The nanobody covers a face of the target that is greasy at one end and charged at the other: a helix with exposed hydrophobic and basic side chains, next to a strand and loop with acids and lysine close together. The target is a polymerase nucleotidyl transferase domain-containing protein from Alphaproteobacteria. All the structures and binding effects below are computed, presumably reasonable guesses from a prediction model, and none was measured.

Target sequence: MTRDEVVAALRLHAELFTRFGVKGASLFGSVVRDEAKPMSDVDLMVEFLPGQPGGLFRYVELKHALEGVLGRPVDLITKNNIKPRLKERILAECLPVFGDEVCEA

Starting nanobody: EVQLQESGGGLVQAGGSLRLSCAASGSIADYYIGGWYRQAPGKQREVVAVIDDGGTTEYVDSVKGRFTISRDNAKNTVYLQMNSLKPEDTAVYYCNVIIDYGGGSSEWGKGTLVTVSS

This is the structural model for those sequences.
């Protein structure tokens, strides 16, 4: 999938983000750079509303649902869990696809 | 890429115990969430237990008090201790991990069959 195809698929299924309490979501990595290979993972960063997604099970369910939407593996990362040394790189190649801006430092 | 190998399944009588192991290969240093899942014949794969990098655990209600998930980061291994097994626990058990950015995702493996006889 191209960057534009991934963005279109995620926007078409935006209710998935709302259902799991996602405040904002952004792509990053090789899909944003249009360097993704046919079987590359889709890198997605999310920020949740306070108290969401309501447990670890809902987090893994969101990941698997996103994989169903895209037909591709999804590397799902929360903004608050990004290792500090990687954060600057991720935010530099960040492309918003849902909700509030999560690409800010 | 992360490669996972599940082991420890087998045939056990109801009330018995098994310990499942999930060994991660490759160069993963950290994973965010490790999980055990199961798929009974004719059903969708369901999450059974998860553990995060801080040691927080969650279990599906049907296994609470009987199953314990744990992780050994030095061995890159996730365990599922299954006690007081019931026939309804019969399934193929899969492990999966969720990794930080740059570490990739694990693929689903073949799993390990657990059969609980009455």
């Amino acid at each position: 999938m191209t960057r534009d195809e991934v963005v279109a698929a995620l926007r078409l299924h935006a209710e998935l983000f709302t259902r799991f309490g996602v405040k904002g979501a952004s792509l990053f990595g090789s899909v944003v750079r249009d360097e993704a290979k046919p079987m590359s993972d889709v890198d997605l960063m999310v920020e949740f509303l306070p108290g969401q997604p309501g447990g670890l099970f809902r987090y893994v369910e969101l990941k698997h649902a996103l994989e169903g939407v895209l037909g591709r593996p999804v590397d799902l990362i929360t903004k608050n869990n990004i290792k500090p040394r990687l954060k600057e790189r991720i935010l530099a190649e960040c492309l918003p696809v849902f909700g509030d801006e999560v690409c800010e430092a | 890429e992360v490669q996972l190998q599940e082991s420890g399944g087998g045939l056990v009588q109801a009330g018995g115990s098994l310990r499942l192991s999930c060994a991660a290969s490759g160069s993963i240093a950290d994973y965010y969430i490790g999980g055990w899942y199961r798929q009974a014949p004719g059903k969708q794969r369901e999450v059974v237990a998860v553990i995060d990098d801080g040691g927080t655990t969650e279990y599906v209600d049907s296994v609470k008090g009987r199953f314990t998930i744990s992780r050994d980061n030095a061995k890159n291994t996730v365990y599922l201790q299954m006690n007081s097994l019931k026939p309804e626990d019969t399934a193929v058990y899969y492990c999966n991990v969720i990794i930080d950015y740059g570490g990739g995702s694990s693929e689903w493996g073949k799993g390990t069959l657990v059969t609980v006889s009455s």

Residues are numbered sequentially along each chain, not by an antibody scheme. On the target, L56, F57, Y59, V60, K63, H64 and E67 line the helix, while D75, L76, I77 and T78 form the strand, with N81, K83 and L86 just beyond. In the starting model, binder I33 (CDR1) and V50 (CDR2) sat on the greasy end of the helix. E58 (CDR2) hydrogen-bonded through its side chain to the backbone of L56 and F57, and D30 (CDR1) paired with K83. I98 (CDR3) lay against Y59, V60 and K63.

## Mutant 1: Y101D and G103R

With these two CDR3 substitutions, the modelled interface improved by a wide margin, and the double mutant became the parent sequence. Y101 had made only light contact with target I77 and L86; D101 sat near K83 and R85 instead. G103 had no steady contact, whereas R103 formed salt bridges with D43 and D75. The binder also shifted, and its S106 gained a hydrogen bond to K63. Better charge matching probably helped, but the pair can't be separated here.

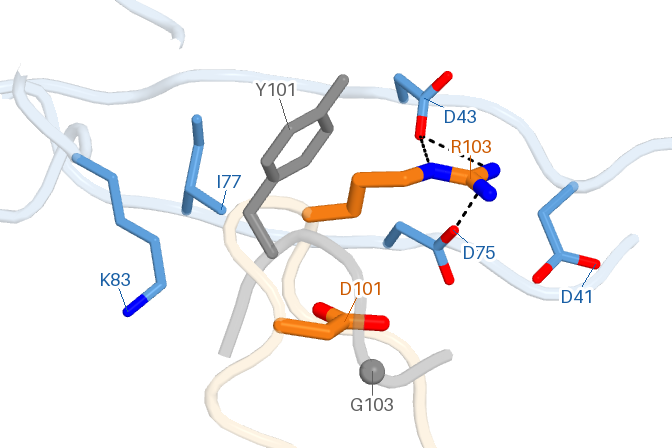
Close-up of Y101D and G103R, with the old binder laid onto the new pose; old side chains are gray, new ones orange, and target residues D41, D43, D75, I77 and K83 blue. These views use one predicted model apiece and draw its polar contacts as dashes; the description keeps to bonds found in a majority of the models.

## Mutant 2: Y32T and R103H

Swapping Y32 in CDR1 and R103 in CDR3 came out behind in the prediction, so the parent sequence stayed. Y32 had rested on target Y59, and T32 touched nothing steadily. H103 gave up the salt bridges to D43 and D75 for contact with F28 and a hydrogen bond to R89. Losing an aromatic contact and a full positive charge may both have counted, in unknown shares.

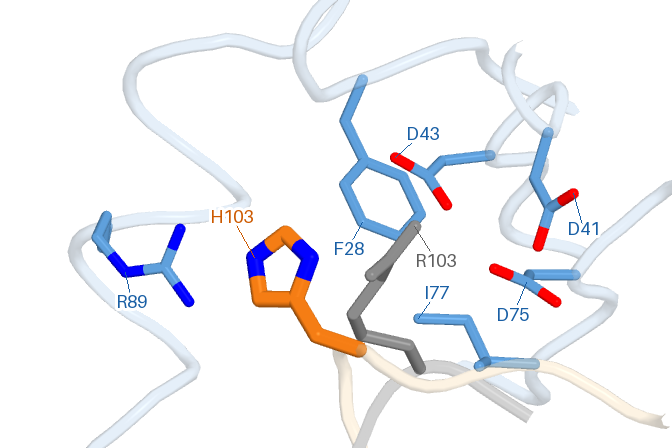
Close-up of R103H with target residues F28, D41, D43, D75, I77 and R89.

## Mutant 3: S106E

This single CDR3 substitution was expected to reduce affinity, and it was not kept. That is surprising from the local contacts: S106 had one hydrogen bond to K63, while E106 made a salt bridge with K63 and a hydrogen bond to H64. On the other side of the ledger, E106 sat near the like-charged E67, binder Y37 lost its hydrogen bond to H64, and V60 of the binder came off F57. Those costs may have outweighed the new pairing.

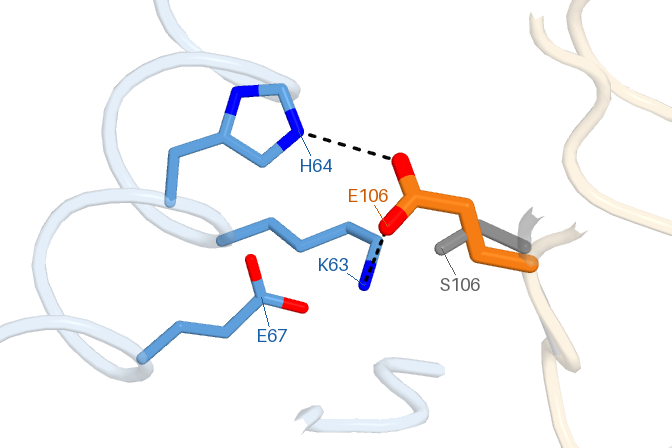
Close-up of S106E with target residues K63, H64 and E67.

## Mutant 4: Y32F, I33V and E58D

Two CDR1 substitutions and one in CDR2 together made predicted binding far weaker, leaving the parent sequence unchanged. F32 lost the contact with target Y59. V33 kept L56 but lost Y59 and V60. D58 still lay against F57, yet no longer hydrogen-bonded to the backbone of L56 and F57. The new side chains at 33 and 58 are shorter, which plausibly explains their lost reach, but no single change can be blamed.

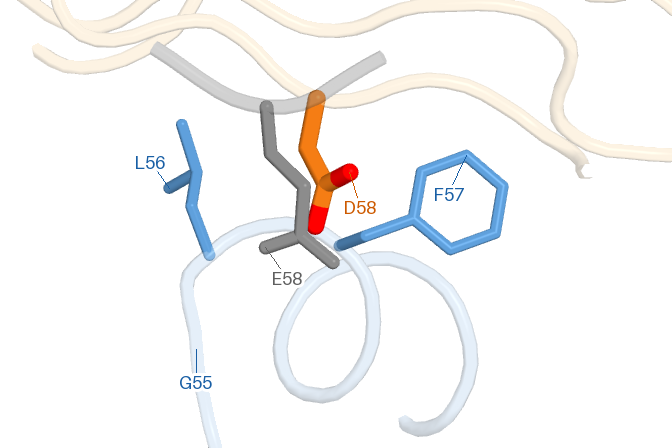
Close-up of E58D with target residues G55, L56 and F57.

## Mutant 5: E58D, G102K and G104R

Combining the CDR2 change E58D with two basic residues in CDR3 caused the modelled interface to deteriorate badly, and the triple mutant was dropped. The model gave no trustworthy placement, so there are no new contacts to read. In the parent sequence, E58 held the backbone of L56 and F57, and G102 brushed past I77, K83, L86 and I90. Putting a lysine near K83 invites charge repulsion, one possible contributor among three changes.

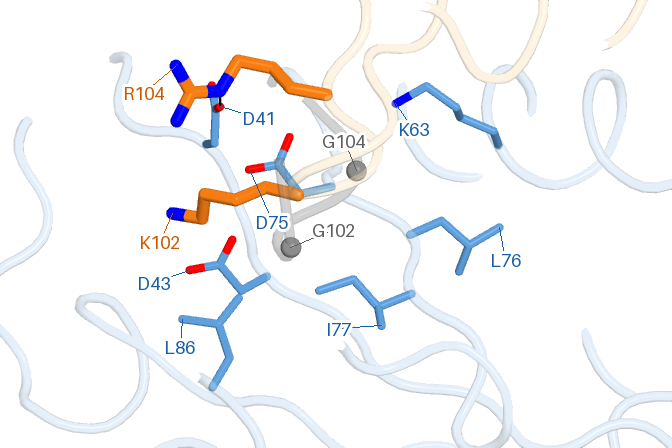
Close-up of G104R and G102K with target residues D41, D43, K63, D75, L76, I77 and L86.

## Mutant 6: N96H and I98V

These two substitutions at the start of CDR3 left predicted affinity about level, so the parent sequence was retained. I98 had lain against K63, and V98 lost that contact. H96 took it up, where N96 had only grazed H64. The binder's V60 also lost its contact with F57. One side chain perhaps covered for the other, which would fit the flat result.

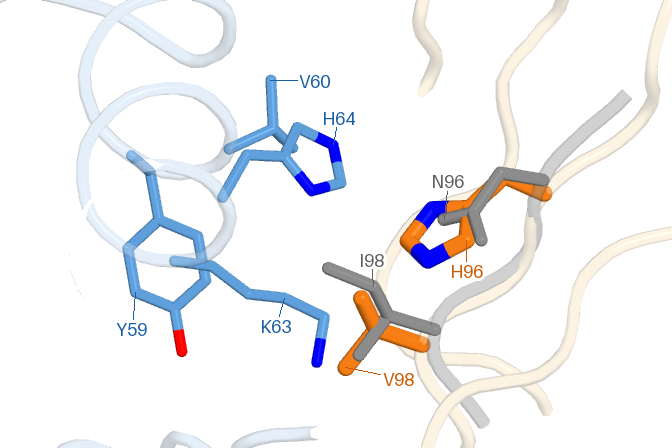
Close-up of I98V and N96H with target residues Y59, V60, K63 and H64.

## Mutant 7: I33L

Changing this CDR1 isoleucine to leucine gave weaker predicted binding, and the parent sequence carried on. I33 had touched L56, Y59 and V60, whereas L33 kept only L56, and I98 in CDR3 came away from K63. Both side chains are hydrophobic and the same size, so the difference probably lies in shape rather than greasiness.

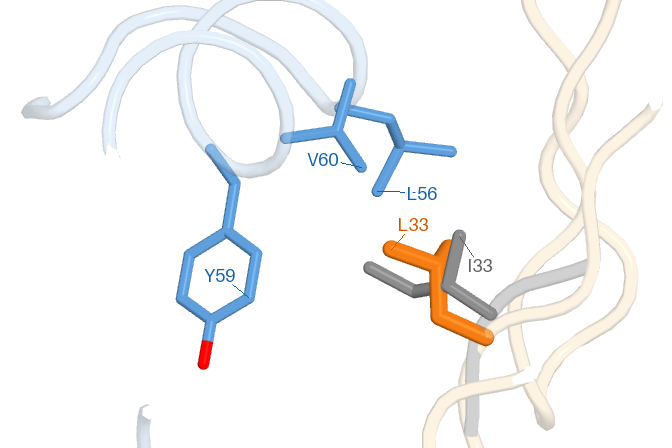
Close-up of I33L with target residues L56, Y59 and V60.

## Mutant 8: Y59G and G102K

Removing the CDR2 tyrosine while adding a CDR3 lysine was expected to reduce affinity severely, and the parent sequence remained in place. Once more the model offered no dependable pose. Binder Y59 had made only light contact with F57, so contacts alone don't account for so large a drop. K102 would again have brought positive charge close to K83, but the two effects are not separated.

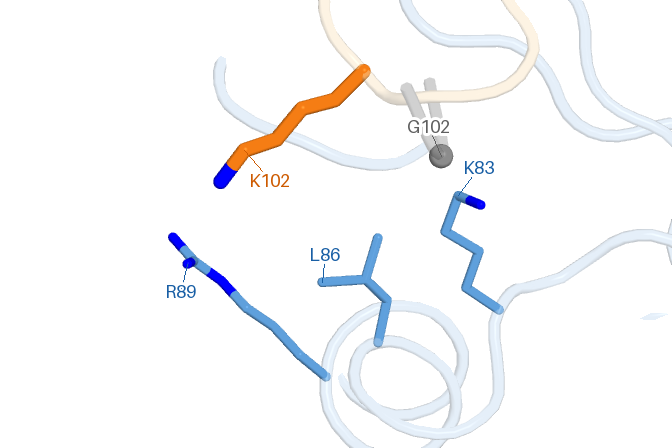
Close-up of G102K, with the mutant laid onto the parent's pose, and target residues K83, L86 and R89.

## Mutant 9: I33L and I99R

I33L returned here with a CDR3 arginine beside it, and this pair came out ahead in the prediction, becoming the new parent sequence. L33 now rested on Y59, and G104 gained a backbone hydrogen bond to D75. R99 itself only grazed L76. There were losses too, including R103's salt bridge with D43. Since I33L alone had fallen behind, the gain seems to depend on I99R, though the contacts don't show why.

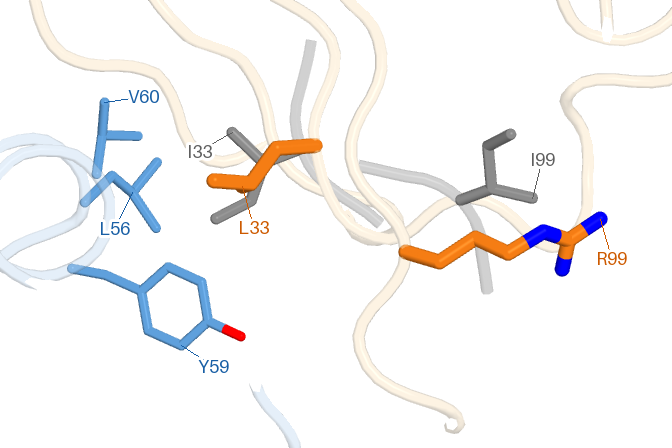
Close-up of I33L and I99R with target residues L56, Y59 and V60.

## Mutant 10: R103Q and G104K

With these neighbouring CDR3 substitutions, predicted binding barely moved, and the parent sequence was kept. R103 had been close to the like-charged R85, and Q103 hydrogen-bonded to it instead. K104 formed a salt bridge with D41, replacing G104's backbone hydrogen bond to D75. However, S105 lost its own backbone hydrogen bond to D41. Gains and losses may simply have cancelled.

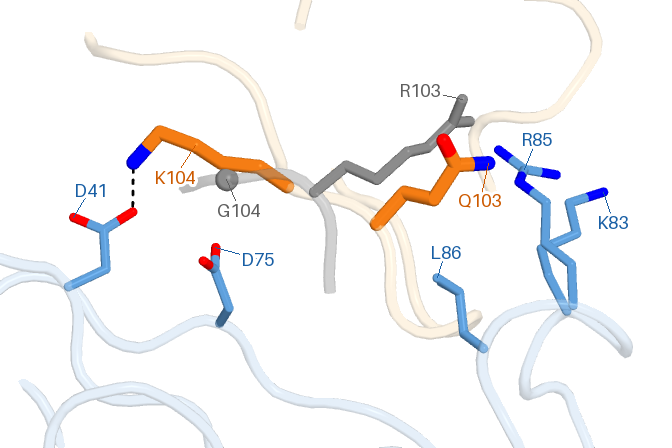
Close-up of R103Q and G104K with target residues D41, D75, K83, R85 and L86.

## Mutant 11: T57V

This CDR2 substitution made no real difference to the modelled interface, so the parent sequence was not replaced. T57 and V57 each touched L56 only lightly. Valine is close to threonine in size, which fits the small effect. The one listed loss was the S105 backbone hydrogen bond to D41, some distance away in CDR3.

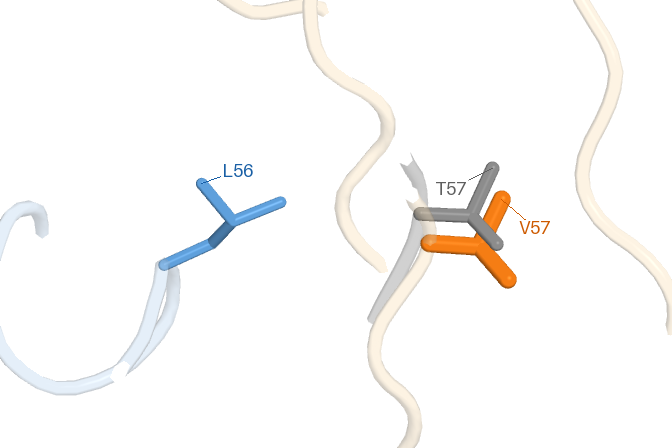
Close-up of T57V with target residue L56.

## Mutant 12: V50W, D52F and Y59I

Rebuilding CDR2 with these three substitutions led to much weaker predicted binding, and the parent sequence stood. V50 had fitted against L56 and F57, and D52 against L56, while Y59 lightly touched F57. None of the replacements could be placed with confidence. Two much bulkier side chains may not fit where V50 and D52 lay close to the helix, but the trio can't be untangled.

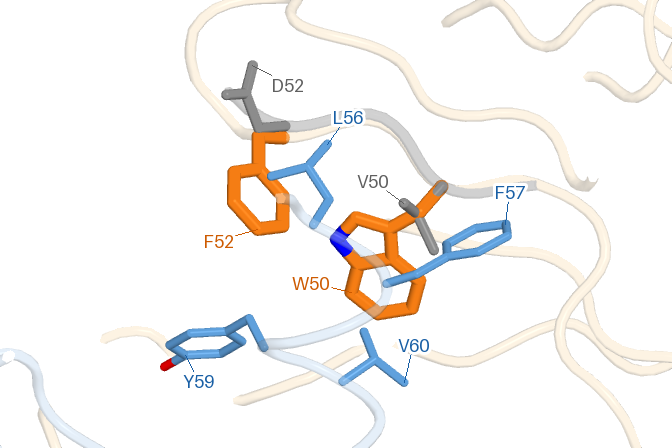
Close-up of V50W and D52F, with the mutant laid onto the parent's pose, and target residues L56, F57, Y59 and V60.

## Mutant 13: L33P and G102A

A CDR1 proline plus a CDR3 alanine sent the prediction sharply downward, and neither was carried forward. L33 had rested on target Y59, and G102 had skimmed D75 and I77; the mutant had no reliable pose to compare. Proline restricts the backbone, so it may have disturbed CDR1, though G102A could share the blame.

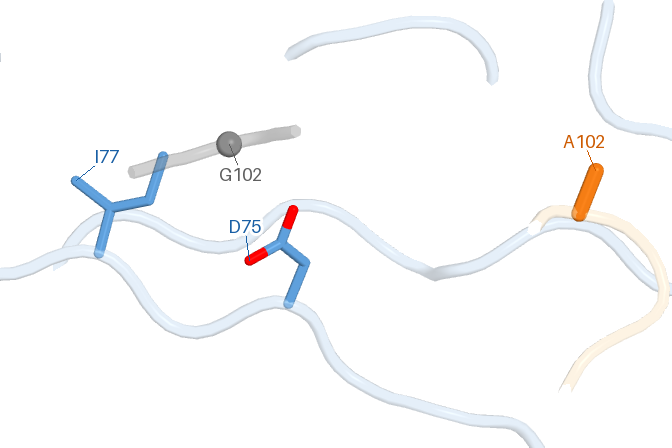
Close-up of G102A, with the mutant laid onto the parent's pose, and target residues D75 and I77.

## Mutant 14: V50T and D101Y

Putting threonine in CDR2 and restoring the original CDR3 tyrosine was predicted to weaken binding greatly, so the parent sequence held. V50 had covered L56 and F57, and D101 had sat lightly near I77, K83 and L86. No confident placement emerged for either replacement. Threonine is more polar than valine, a poorer match for a greasy patch, and Y101 lacks the acid's charge near K83. Either could matter.

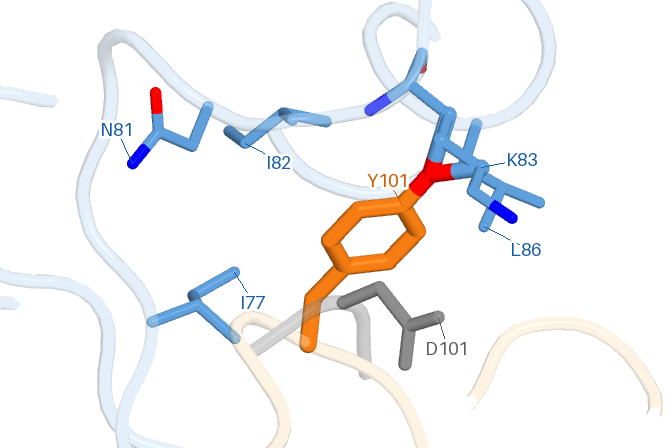
Close-up of D101Y with target residues I77, N81, I82, K83 and L86.

## Mutant 15: D100S

This lone CDR3 substitution came out behind, and the parent sequence was unchanged. D100 had lightly touched Y59, L76, I77 and N81. S100 kept I77 and N81, picked up K83, and lost the other two. Serine is shorter, which may have cost some reach, but all these contacts were slight.

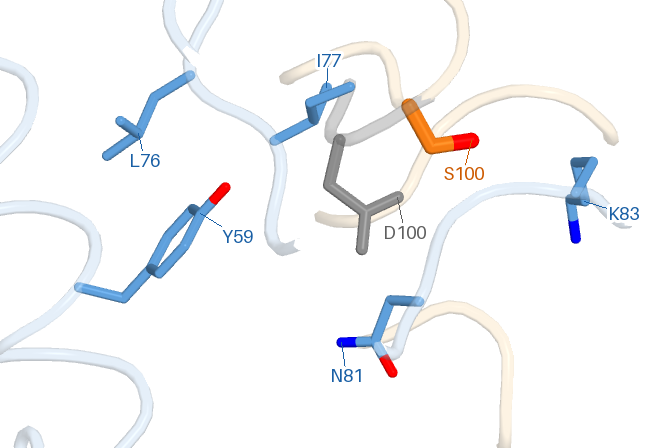
Close-up of D100S with target residues Y59, L76, I77, N81 and K83.

## Mutant 16: S106E

The same substitution as in mutant 3, now made beside L33 and R99, improved the modelled interface and gave a new parent sequence. S106 had only grazed K63. E106 lay along K63 and hydrogen-bonded to H64, despite being near the like-charged E67. This time no contacts were listed as lost elsewhere, which may be why the verdict differed from the earlier background.

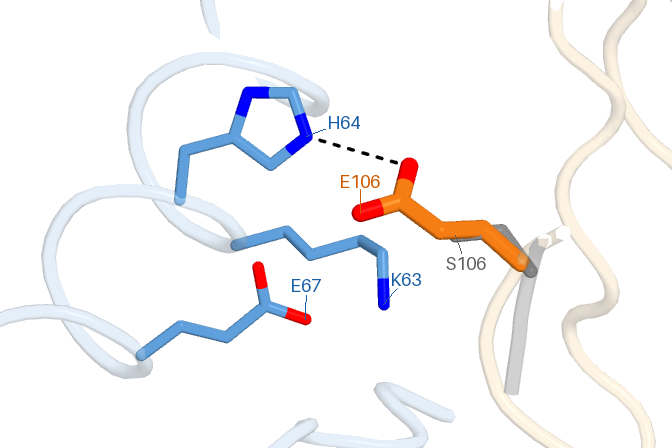
Close-up of S106E with target residues K63, H64 and E67.

## Mutant 17: D100N and R103G

These two CDR3 substitutions came out roughly even, and the parent sequence was kept. N100 formed a backbone-to-backbone hydrogen bond with T78 and lay against N81. D101 gained a similar backbone link to K83. In exchange, R103's backbone hydrogen bond to D75 disappeared, L33 came off Y59, and S105 lost D41. The balance looks neutral, and R103 does not appear essential in this setting.

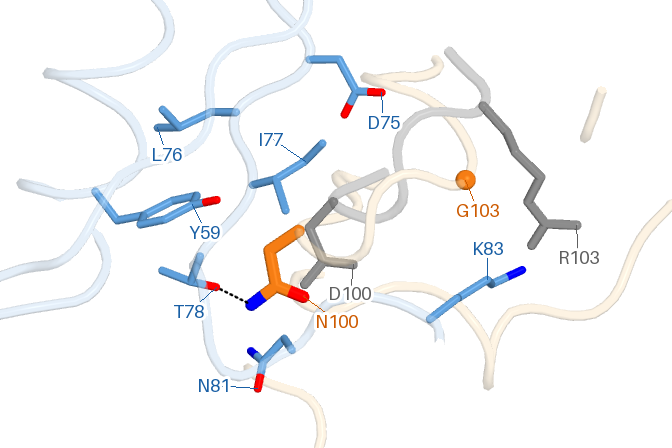
Close-up of D100N and R103G with target residues Y59, D75, L76, I77, T78, N81 and K83.

## Mutant 18: D100N, R103G and S105G

Adding S105G to the previous pair produced stronger predicted binding, and the triple mutant became the parent sequence. N100 kept its backbone link to T78 and also hydrogen-bonded to N81, while D30 formed a salt bridge with K83. S105 had hydrogen-bonded to D41, K63, E67 and V74, and G105 gave all of that up. The comparison with mutant 17 points to S105G as the helpful addition; glycine's flexibility may let the loop settle better.

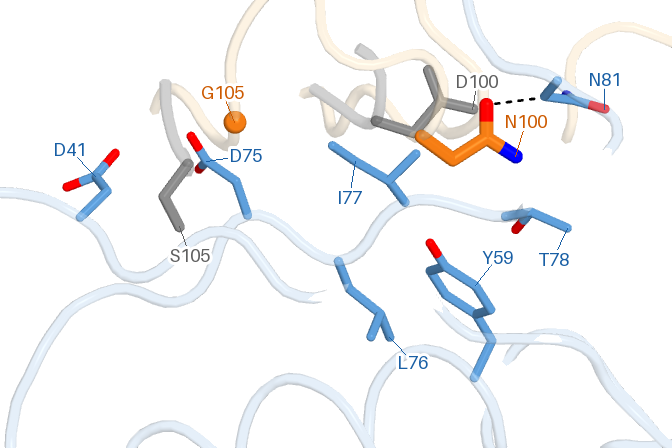
Close-up of D100N and S105G with target residues D41, Y59, D75, L76, I77, T78 and N81.

## Mutant 19: E106W

Replacing the CDR3 glutamate with tryptophan was expected to reduce affinity, so the parent sequence survived. E106 had a salt bridge with K63 and a hydrogen bond to H64. W106 still lay against K63 but made neither polar link, and L33 lost its contact with Y59. An uncharged aromatic ring probably couldn't replace the acid beside this lysine.

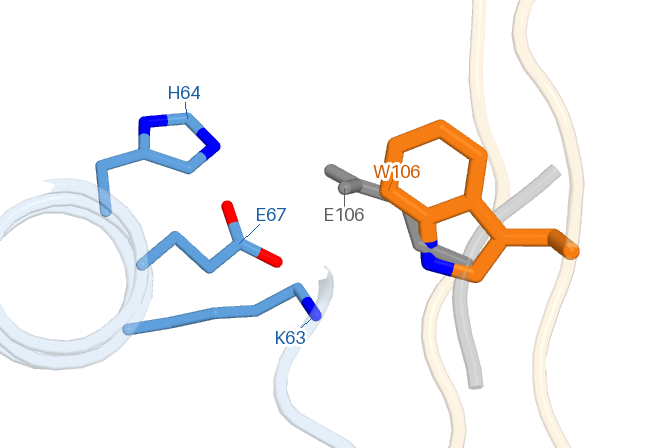
Close-up of E106W with target residues K63, H64 and E67.

## What this target wants from a binder

The overall best was mutant 18, predicted to bind far more strongly than the starting nanobody. It differs from the start by I33L, I99R, D100N, Y101D, S105G and S106E; position 103 is back to glycine.

Final nanobody: EVQLQESGGGLVQAGGSLRLSCAASGSIADYYLGGWYRQAPGKQREVVAVIDDGGTTEYVDSVKGRFTISRDNAKNTVYLQMNSLKPEDTAVYYCNVIRNDGGGGEEWGKGTLVTVSS

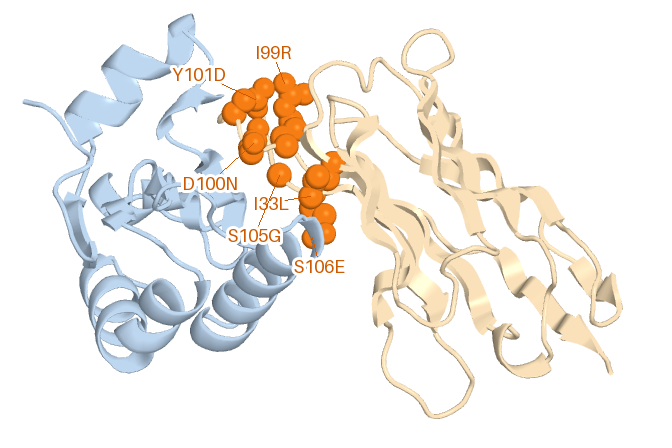
The whole final complex, with the target pale blue, the binder pale orange, and the side chains that differ from the start shown as orange spheres.

On the greasy end of the helix, the predictions favor a compact hydrophobic residue at 50, against L56 and F57, and leucine at 33 when R99 is present. Keep glutamate at 58, whose side chain reaches the backbone of L56 and F57: both mutants with aspartate there fell far behind, though each carried other changes.

In CDR3, an acid at 106 suits K63 and H64, but only in the later background; the same change looked harmful earlier. Aspartate at 101 suits the area around K83, although it was never tested alone. At 100, asparagine worked in company, while the shorter serine did not. Glycine served well at 103, and at 105 in the final setting.

Be wary of filling position 102: lysine and alanine there both appeared only in mutants that fared far worse, always with companions. The predictions also advise against proline at 33 and bulky replacements at 50 and 52, with the same caveat. Above all, judge a substitution in its background, since I33L and S106E each changed from loss to gain as their surroundings changed.